Q: The target is a bacterial glutaredoxin: MINNNSAIIVYSTSWCGPCASAKRLLKEKGFSFDEVDIEENGMTREDLYEKTGGRTVPQIVVDGKTIGGYNNLLELESDGMLIV

The starting binder is a nanobody: QVQLQESGGGLVQAGGSLRLSCAASGRTFSKYDFGWFRQAPGKEREFVAAIFIGGGGTKYVDSVKGRFTISRDNSKNTVYLEMNSLKPEDTAVYYCGAMSPTKINIYRPEEYDYWGQGTQVTVSS

This is the structural model for those sequences.
């Protein structure tokens, strides 16, 4: 369950469509999140893997646990797990 | 802003064990990577172990692999360093550091935004 007290980080790039979709879904549901643009911060895909366990963007980390990307967020929404 | 406080240091005989704790205060413990560093007199602060936020991935300096274990408990806002099979060369002040999610190089002390005050570990032969 993800709620408005959850600490959320989205690792992204500015050109990434699924990243934009993930951020939009979170915003539309009323969640706050931190965004880390991996290119602006000089983070390689291997650096992303070390931090999150995944090499693609987006990587969504909730309360210190990686839940995955946009498809994973959609699955949580469809299961009623995004509660503001 | 994160405030960090180490504890659990002390004097121990070679071959012994200690468990260090790093208690964090602040709202965003779960958003940081954490590292343990150590500093012996006259030496630079050196990397010991780190733990990443996203899945609990860990890194260790080669000299402690198999002997030390870093872990984190997000519910207690605490990072641990379990130290087994201690050797006299492990003697140092041990520091806990927190690295924000935009930082990359866990091996460099300059990348860490917050530090504790340190706890002394002394291993007698």
């Amino acid at each position: 369950m993800i709620n408005n007290n959850s600490a959320i980080i989205v690792y992204s790039t500015s050109w990434c469509g699924p990243c934009a979709s993930a951020k939009r879904l979170l915003k539309e549901k009323g969640f706050s999140f931190d965004e880390v643009d991996i290119e602006e911060n000089g983070m390689t895909r291997e650096d992303l893997y070390e931090k999150t366990g995944g090499r693609t963007v987006p990587q969504i980390v909730v309360d210190g646990k990686t839940i995955g990307g946009y498809n994973n967020l959609l699955e949580l929404e469809s299961d009623g797990m995004l509660i503001v | 802003q994160v405030q960090l406080q180490e504890s659990g240091g002390g004097l121990v005989q070679a071959g012994g064990s200690l468990r260090l704790s790093c208690a964090a205060s602040g709202r965003t413990f779960s958003k940081y990577d954490f590292g343990w560093f150590r500093q012996a007199p006259g030496k630079e602060r050196e990397f010991v172990a780190a733990i990443f936020i996203g899945g609990g991935g860990t890194k260790y300096v080669d000299s402690v692999k198999g002997r030390f274990t870093i872990s984190r408990d997000n519910s207690k806002n605490t990072v641990y360093l379990e130290m087994n099979s201690l050797k006299p060369e492990d003697t140092a002040v041990y520091y806990c550091g927190a690295m924000s999610p935009t930082k990359i190089n866990i091996y460099r002390p300059e990348e860490y935004d917050y530090w504790g005050q340190g706890t002394q570990v002394t291993v007698s032969s």

All structures and effects on binding here are computed estimates, with no experiment behind them.

Numbering each chain sequentially, what does p.Ile104Leu do? This CDR3 isoleucine rests against the target's Gly42, Met43 and Asp47.

A: Predicted binding is much weaker, so Ile104 stays. Of those partners, leucine keeps only Met43, although the binder's Ile53 gains contact with target Val61. Leucine is similarly hydrophobic but branches farther from the backbone, so shape probably matters here.

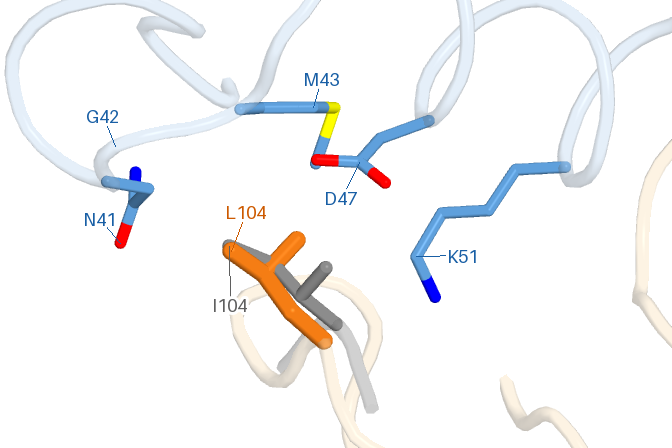
p.Ile104Leu near target Gly42, Met43 and Asp47, with the old side chain gray, the new one orange and target residues blue. Dashes in these pictures mark polar contacts in a single prediction; the text goes by what most predictions agree on, which may be fewer bonds.

Q: In CDR1, Lys31 lies against target Ala7, Ile9 and Asp34, forming a salt bridge with the aspartate. What about p.Lys31Leu?

A: The modelled interaction gets weaker, and the edit is dropped. Leucine still covers Ala7 and Ile9 but loses Asp34. Lysine likely suits this spot because it combines a hydrocarbon stem with a charged tip.

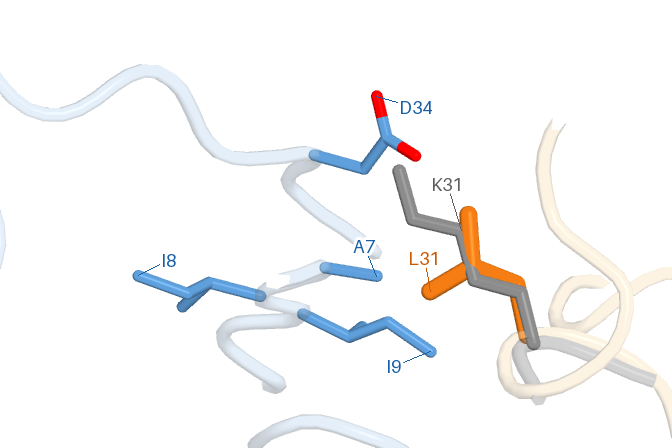
p.Lys31Leu beside target Ala7, Ile9 and Asp34.

Q: How does p.Ile104Trp fare at the Gly42, Met43 and Asp47 patch?

A: Predicted binding hardly changes, so isoleucine remains. Tryptophan touches Met43 and Asp47 and hydrogen-bonds to the target's Asn41 backbone, while the binder's Lys31 loses its packing against Asp34. The patch seems to have room for a large ring.

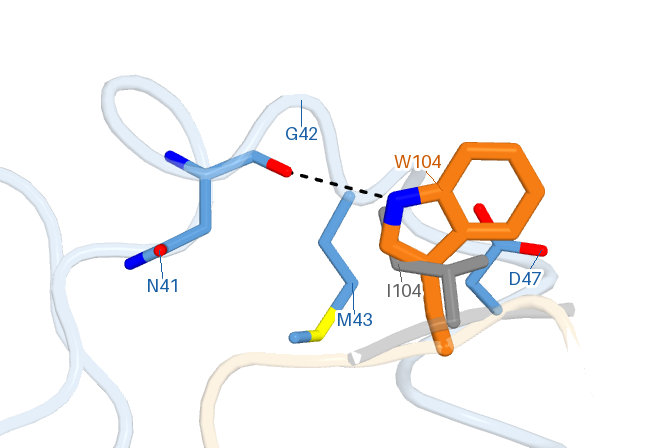
p.Ile104Trp with target Asn41, Gly42, Met43 and Asp47.

Q: Asp33 in CDR1 forms a salt bridge with target Lys51. What happens with p.Asp33Asn?

A: It is strongly disfavored by the calculation and set aside. No reliable binding arrangement emerges. Asparagine is nearly the same size but neutral, which suggests that the negative charge matters.

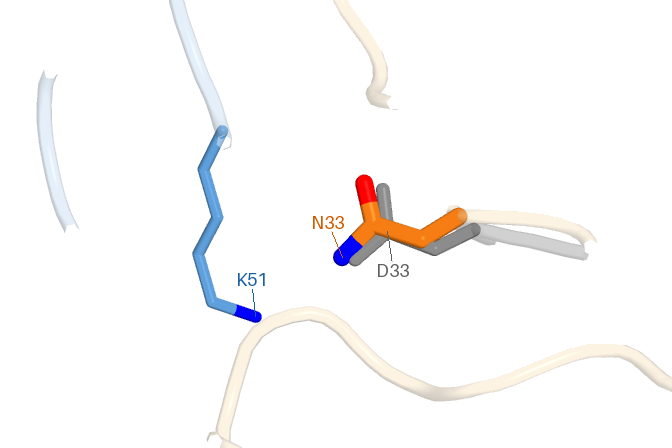
p.Asp33Asn and target Lys51.

Q: And p.Asp33Glu, at that same salt bridge?

A: This variant is predicted to bind more tightly and becomes the parent sequence. Glutamate keeps the bridge and also packs against Lys51, as the binder's Ile53 now does. Its extra methylene may add contact without sacrificing charge.

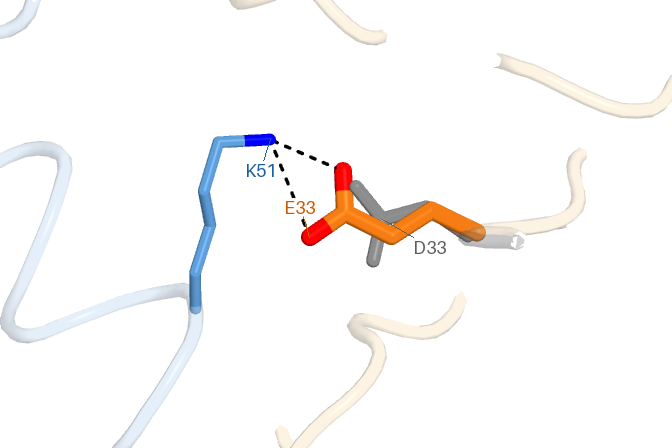
p.Asp33Glu and target Lys51.

Q: Gly55 in CDR2 only grazes target Lys51. What does p.Gly55Ser do?

A: The modelled interaction gets stronger, and Ser55 joins the parent sequence. It hydrogen-bonds to the target's Glu50 backbone, makes a backbone-to-backbone bond with Lys51 and rests on Thr52. A small polar residue probably suits the exposed backbone at this helix end.

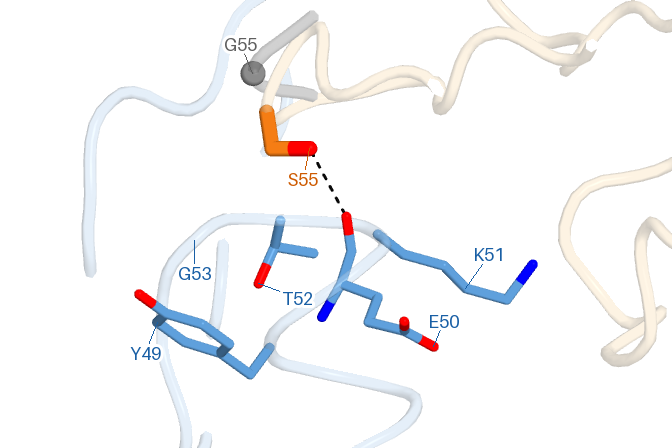
p.Gly55Ser alongside target Glu50, Lys51 and Thr52.

Q: What about p.Ile53Leu + p.Ser55Val + p.Ile104Leu? Ile53 in CDR2 skims target Ile9, Tyr11, Lys51, Val61 and Gly64, Ser55 holds the helix end, and Ile104 covers Gly42, Met43 and Asp47.

A: Predicted binding is far weaker, and none is kept. Leu53 makes only faint contacts, Val55 trades serine's bonds for contact with target Gly53, and Leu104 retains just Met43. The binder's Gly54 exchanges hydrogen bonds to Lys51 and Thr66 for one to Gly64. Leu104 was costly alone and likely contributes, but the other edits' shares are unknown.

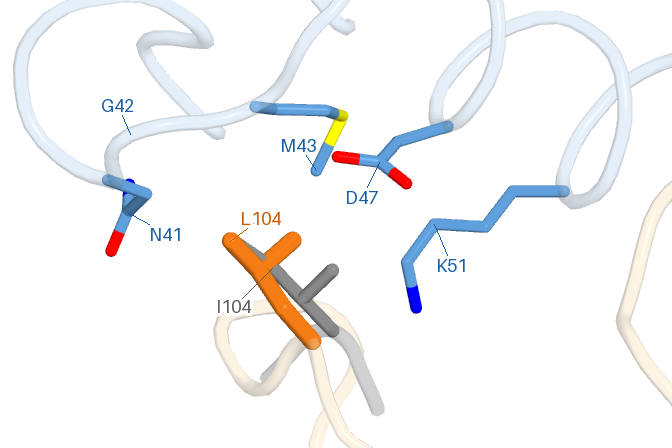
The p.Ile104Leu edit of this variant, near target Gly42, Met43 and Asp47.

Q: Phe52 in CDR2 leans on target Glu50 and Lys51. How does p.Phe52Tyr compare?

A: The calculation rates it about equally, so the parent sequence stands. Tyrosine keeps both partners, and the binder's Ile53 settles against Val61. The ring apparently does the work, with little added by the hydroxyl.

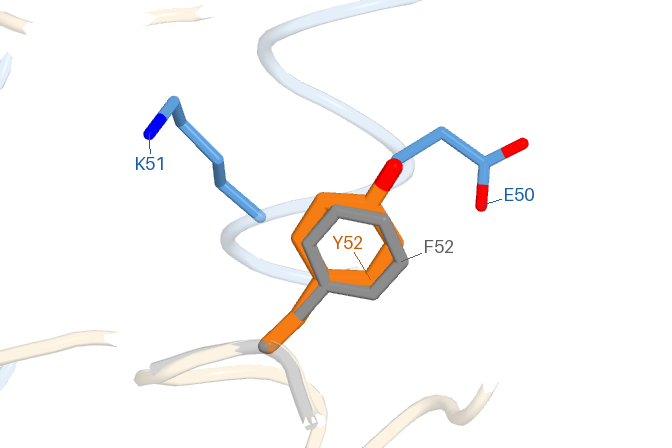
p.Phe52Tyr against target Glu50 and Lys51.

Q: What of p.Glu33Asp + p.Phe52Tyr + p.Gly54Ala? Glu33 pairs with target Lys51, Phe52 contacts Glu50 and Lys51, and Gly54's backbone hydrogen-bonds to Lys51 and Thr66.

A: The combination is favored by the calculation, and all three edits enter the parent sequence. Asp33 keeps the salt bridge and Tyr52 the ring contacts. Ala54 packs against target Val61 in place of glycine's bonds. The binder's Ile53 gains Gly64, while its framework Asn74 loses a bond to the Asp63 backbone. Alanine's methyl may fill a small hydrophobic space, but no variant isolates it.

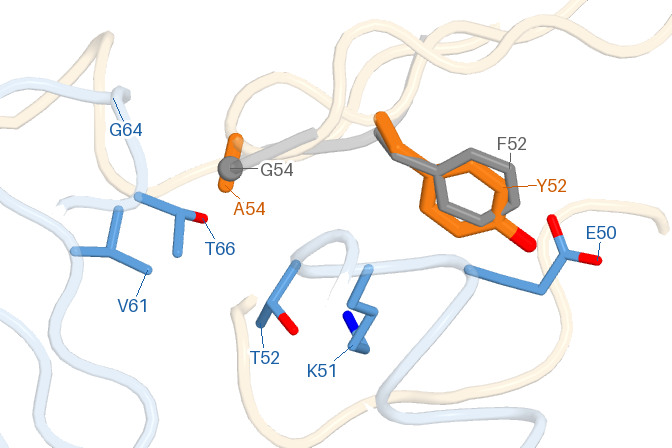
p.Gly54Ala and p.Phe52Tyr with target Glu50, Lys51, Val61 and Thr66.

Q: Ser100 in CDR3 brushes target Lys51. What follows from p.Ser100Ala?

A: Predicted binding is essentially unchanged, and serine stays. Alanine is just as peripheral, so the hydroxyl seems to offer the target little.

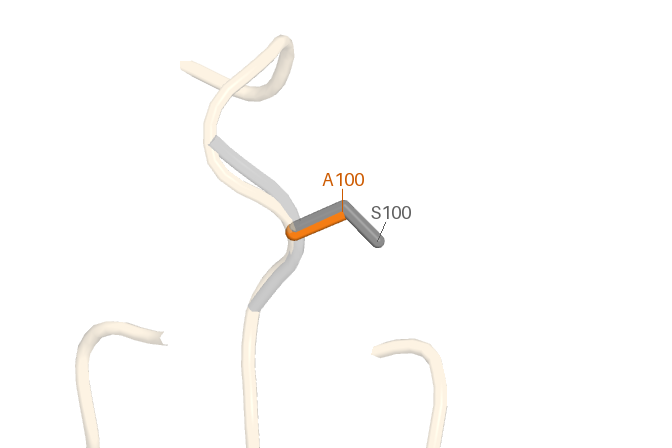
p.Ser100Ala, with no target residue close enough to draw.

Q: How about p.Lys31Phe + p.Pro101Gln + p.Ile104His? Lys31 bridges to target Asp34, Pro101 in CDR3 contacts Ile9 and Val36 and bonds through its backbone to Lys51, and Ile104 covers its usual patch.

A: The variant is predicted to bind more weakly and is discarded. Phe31 touches Ala7, Ile9 and Asp34 without a salt bridge, and Gln101 makes only glancing contacts. His104 packs on Met43 and Asp47, hydrogen-bonding to Asp47 and the Gly42 backbone. Losses at 31 and 101 may outweigh those bonds, though the effects cannot be separated.

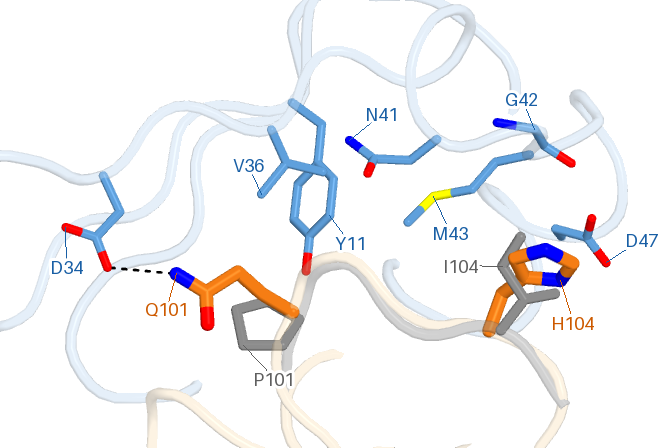
p.Ile104His and p.Pro101Gln near target Val36, Gly42, Met43 and Asp47.

Q: Thr102 in CDR3 sits against target Val36 and Asn41. What does p.Thr102Arg change?

A: The modelled interaction stays about level, and threonine is retained. Arginine merely skirts Val36, Asn41 and Met43, and the binder's Lys31 loses its packing against Asp34. Threonine's close contacts appear dispensable.

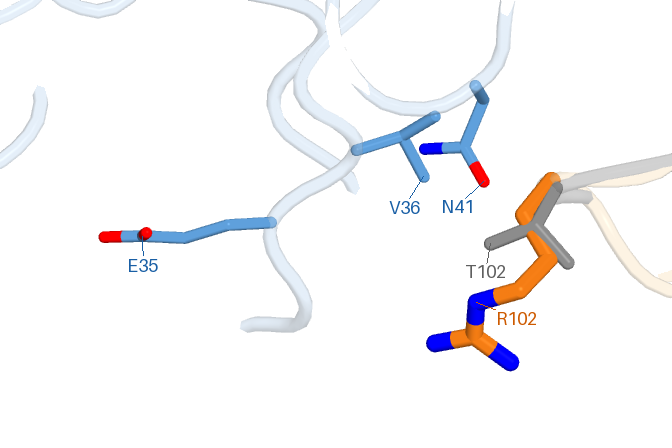
p.Thr102Arg near target Glu35, Val36 and Asn41.

Q: And p.Tyr52Asp, where the ring meets target Glu50 and Lys51?

A: Predicted binding is much weaker, so Tyr52 stays. The model finds no dependable placement for the binder. Aspartate removes the broad ring surface and may also repel Glu50.

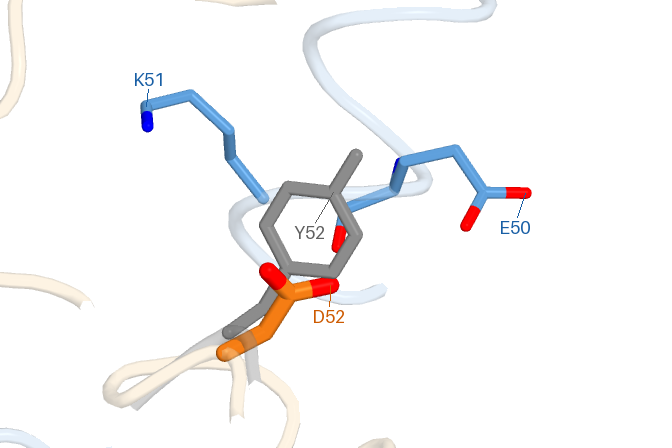
p.Tyr52Asp beside target Glu50 and Lys51.

Q: What does p.Thr102Ser do at the contact with Val36 and Asn41?

A: The calculation shows no clear preference, leaving the parent sequence as it is. Serine keeps Val36 and loses Asn41, again suggesting a tolerant position.

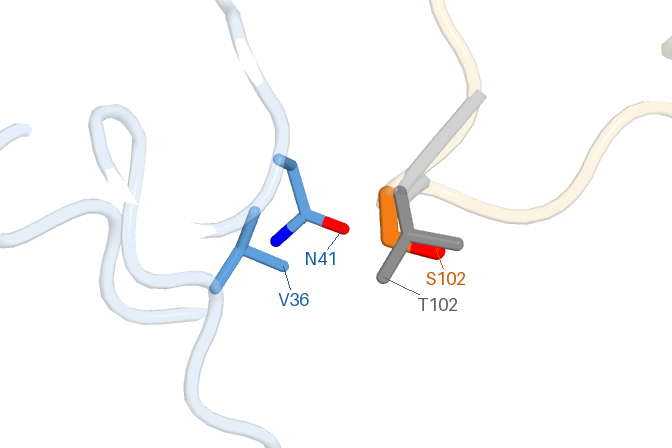
p.Thr102Ser with target Val36 and Asn41.

Q: Ile53 now rests on target Gly64. How does p.Ile53Val fare?

A: It is predicted to bind about as well and is not adopted. Valine still reaches Gly64, though the binder's Lys31 loses its packing against Asp34. Isoleucine's extra carbon seems to add little.

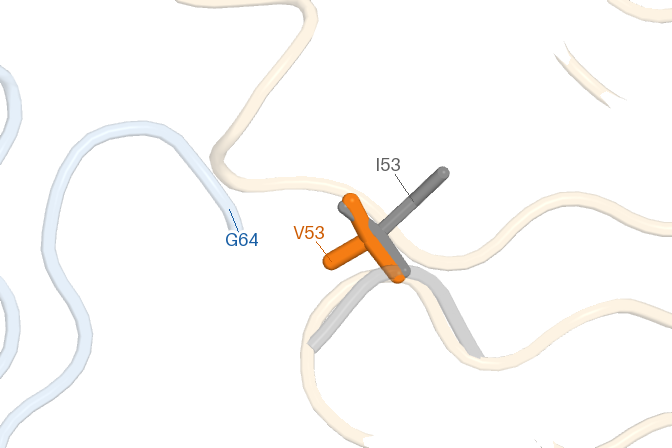
p.Ile53Val and target Gly64.

Q: Ala54 touches target Val61. What happens with p.Ala54Leu?

A: The modelled interaction gets far weaker, and alanine stays. Leucine reaches Thr52, Val61 and Gly64, but in CDR1 Ser30 loses target Asp63, and Lys31 loses packing against Ala7 and Asp34. The larger side chain probably wedges the binder away from those contacts.

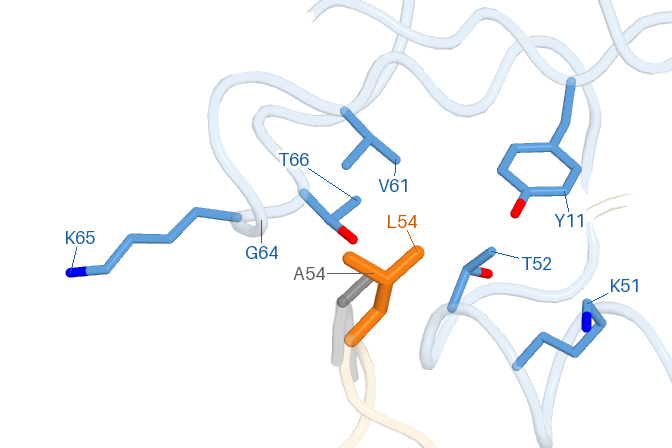
p.Ala54Leu among target Thr52, Val61 and Gly64.

Q: What about p.Asp33Gln + p.Tyr52Val + p.Thr102Lys? Asp33 bridges to target Lys51, Tyr52 covers Glu50 and Lys51, and Thr102 meets Val36 and Asn41.

A: The calculation heavily disfavors it, and nothing carries forward. Gln33 packs against and hydrogen-bonds to Lys51, but without a charge pair. Val52 keeps only Lys51, and Lys102 only Val36. The binder's Ala54 gains a backbone bond with Lys51, while Ser55 loses Thr52. Given the single edits, the missing charge and ring are the likeliest causes.

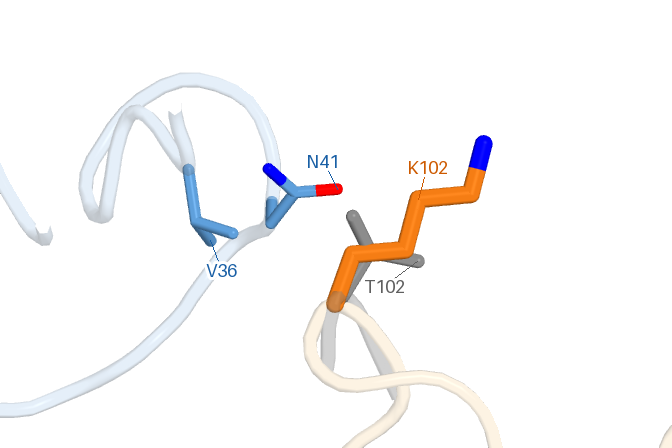
The p.Thr102Lys edit of this variant, beside target Val36 and Asn41.

Q: And p.Tyr52Val + p.Pro101Trp + p.Ile104Arg? Tyr52 contacts target Glu50 and Lys51, Pro101 meets Ile9, Val36 and Lys51, and Ile104 covers Gly42, Met43 and Asp47.

A: This variant is predicted to bind much more weakly and is not kept. No trustworthy complex emerges, so contacts cannot explain the result. Removing the ring while enlarging CDR3 side chains could spoil the fit.

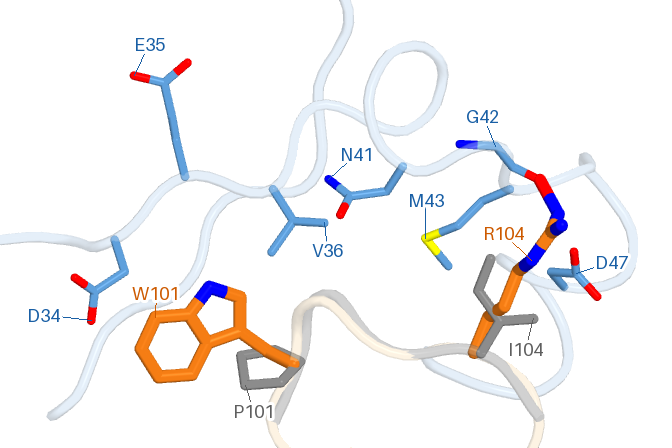
p.Ile104Arg and p.Pro101Trp near target Val36, Gly42, Met43 and Asp47.

Q: Which design is best overall?

A: It carries p.Phe52Tyr + p.Gly54Ala + p.Gly55Ser, with position 33 back to aspartate. Its predicted binding is far stronger than the starting nanobody's, and its interface is modelled with confidence.

The sequence is: QVQLQESGGGLVQAGGSLRLSCAASGRTFSKYDFGWFRQAPGKEREFVAAIYIASGGTKYVDSVKGRFTISRDNSKNTVYLEMNSLKPEDTAVYYCGAMSPTKINIYRPEEYDYWGQGTQVTVSS

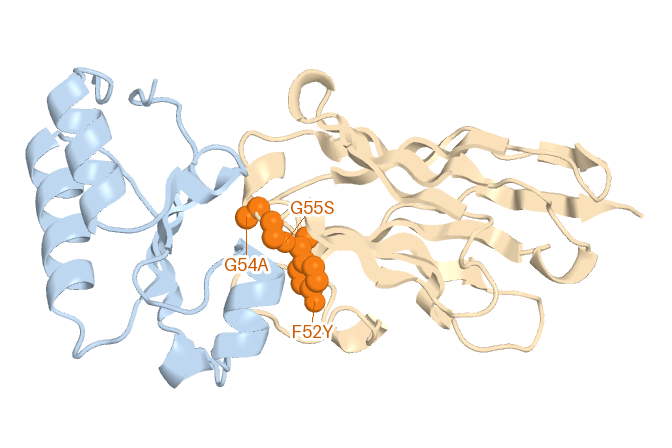
The final complex, with the target pale blue, the binder pale orange and side chains that differ from the start as orange spheres.

Q: What does this target want from a binder?

A: The predictions favor a binder built around target Glu50 and Lys51: an acidic residue at binder position 33, an aromatic ring at 52 and serine at 55 to bond with the helix backbone. The binder's Lys59 also pairs with Glu50, though it is never varied.

Nearby, they favor a small residue such as alanine at 54, facing target Val61, and lysine at 31, spanning Ala7, Ile9 and Asp34. At 104, isoleucine or tryptophan covers Met43 and Asp47. Pro101 sits against Ile9 and Val36, but its replacements appear only in combinations. Positions 100 and 102 tolerate the single edits tried, and 53 accepts valine.

The changes to avoid, by these calculations, are neutralizing 31 or 33, removing the ring at 52, and placing leucine at 54 or 104.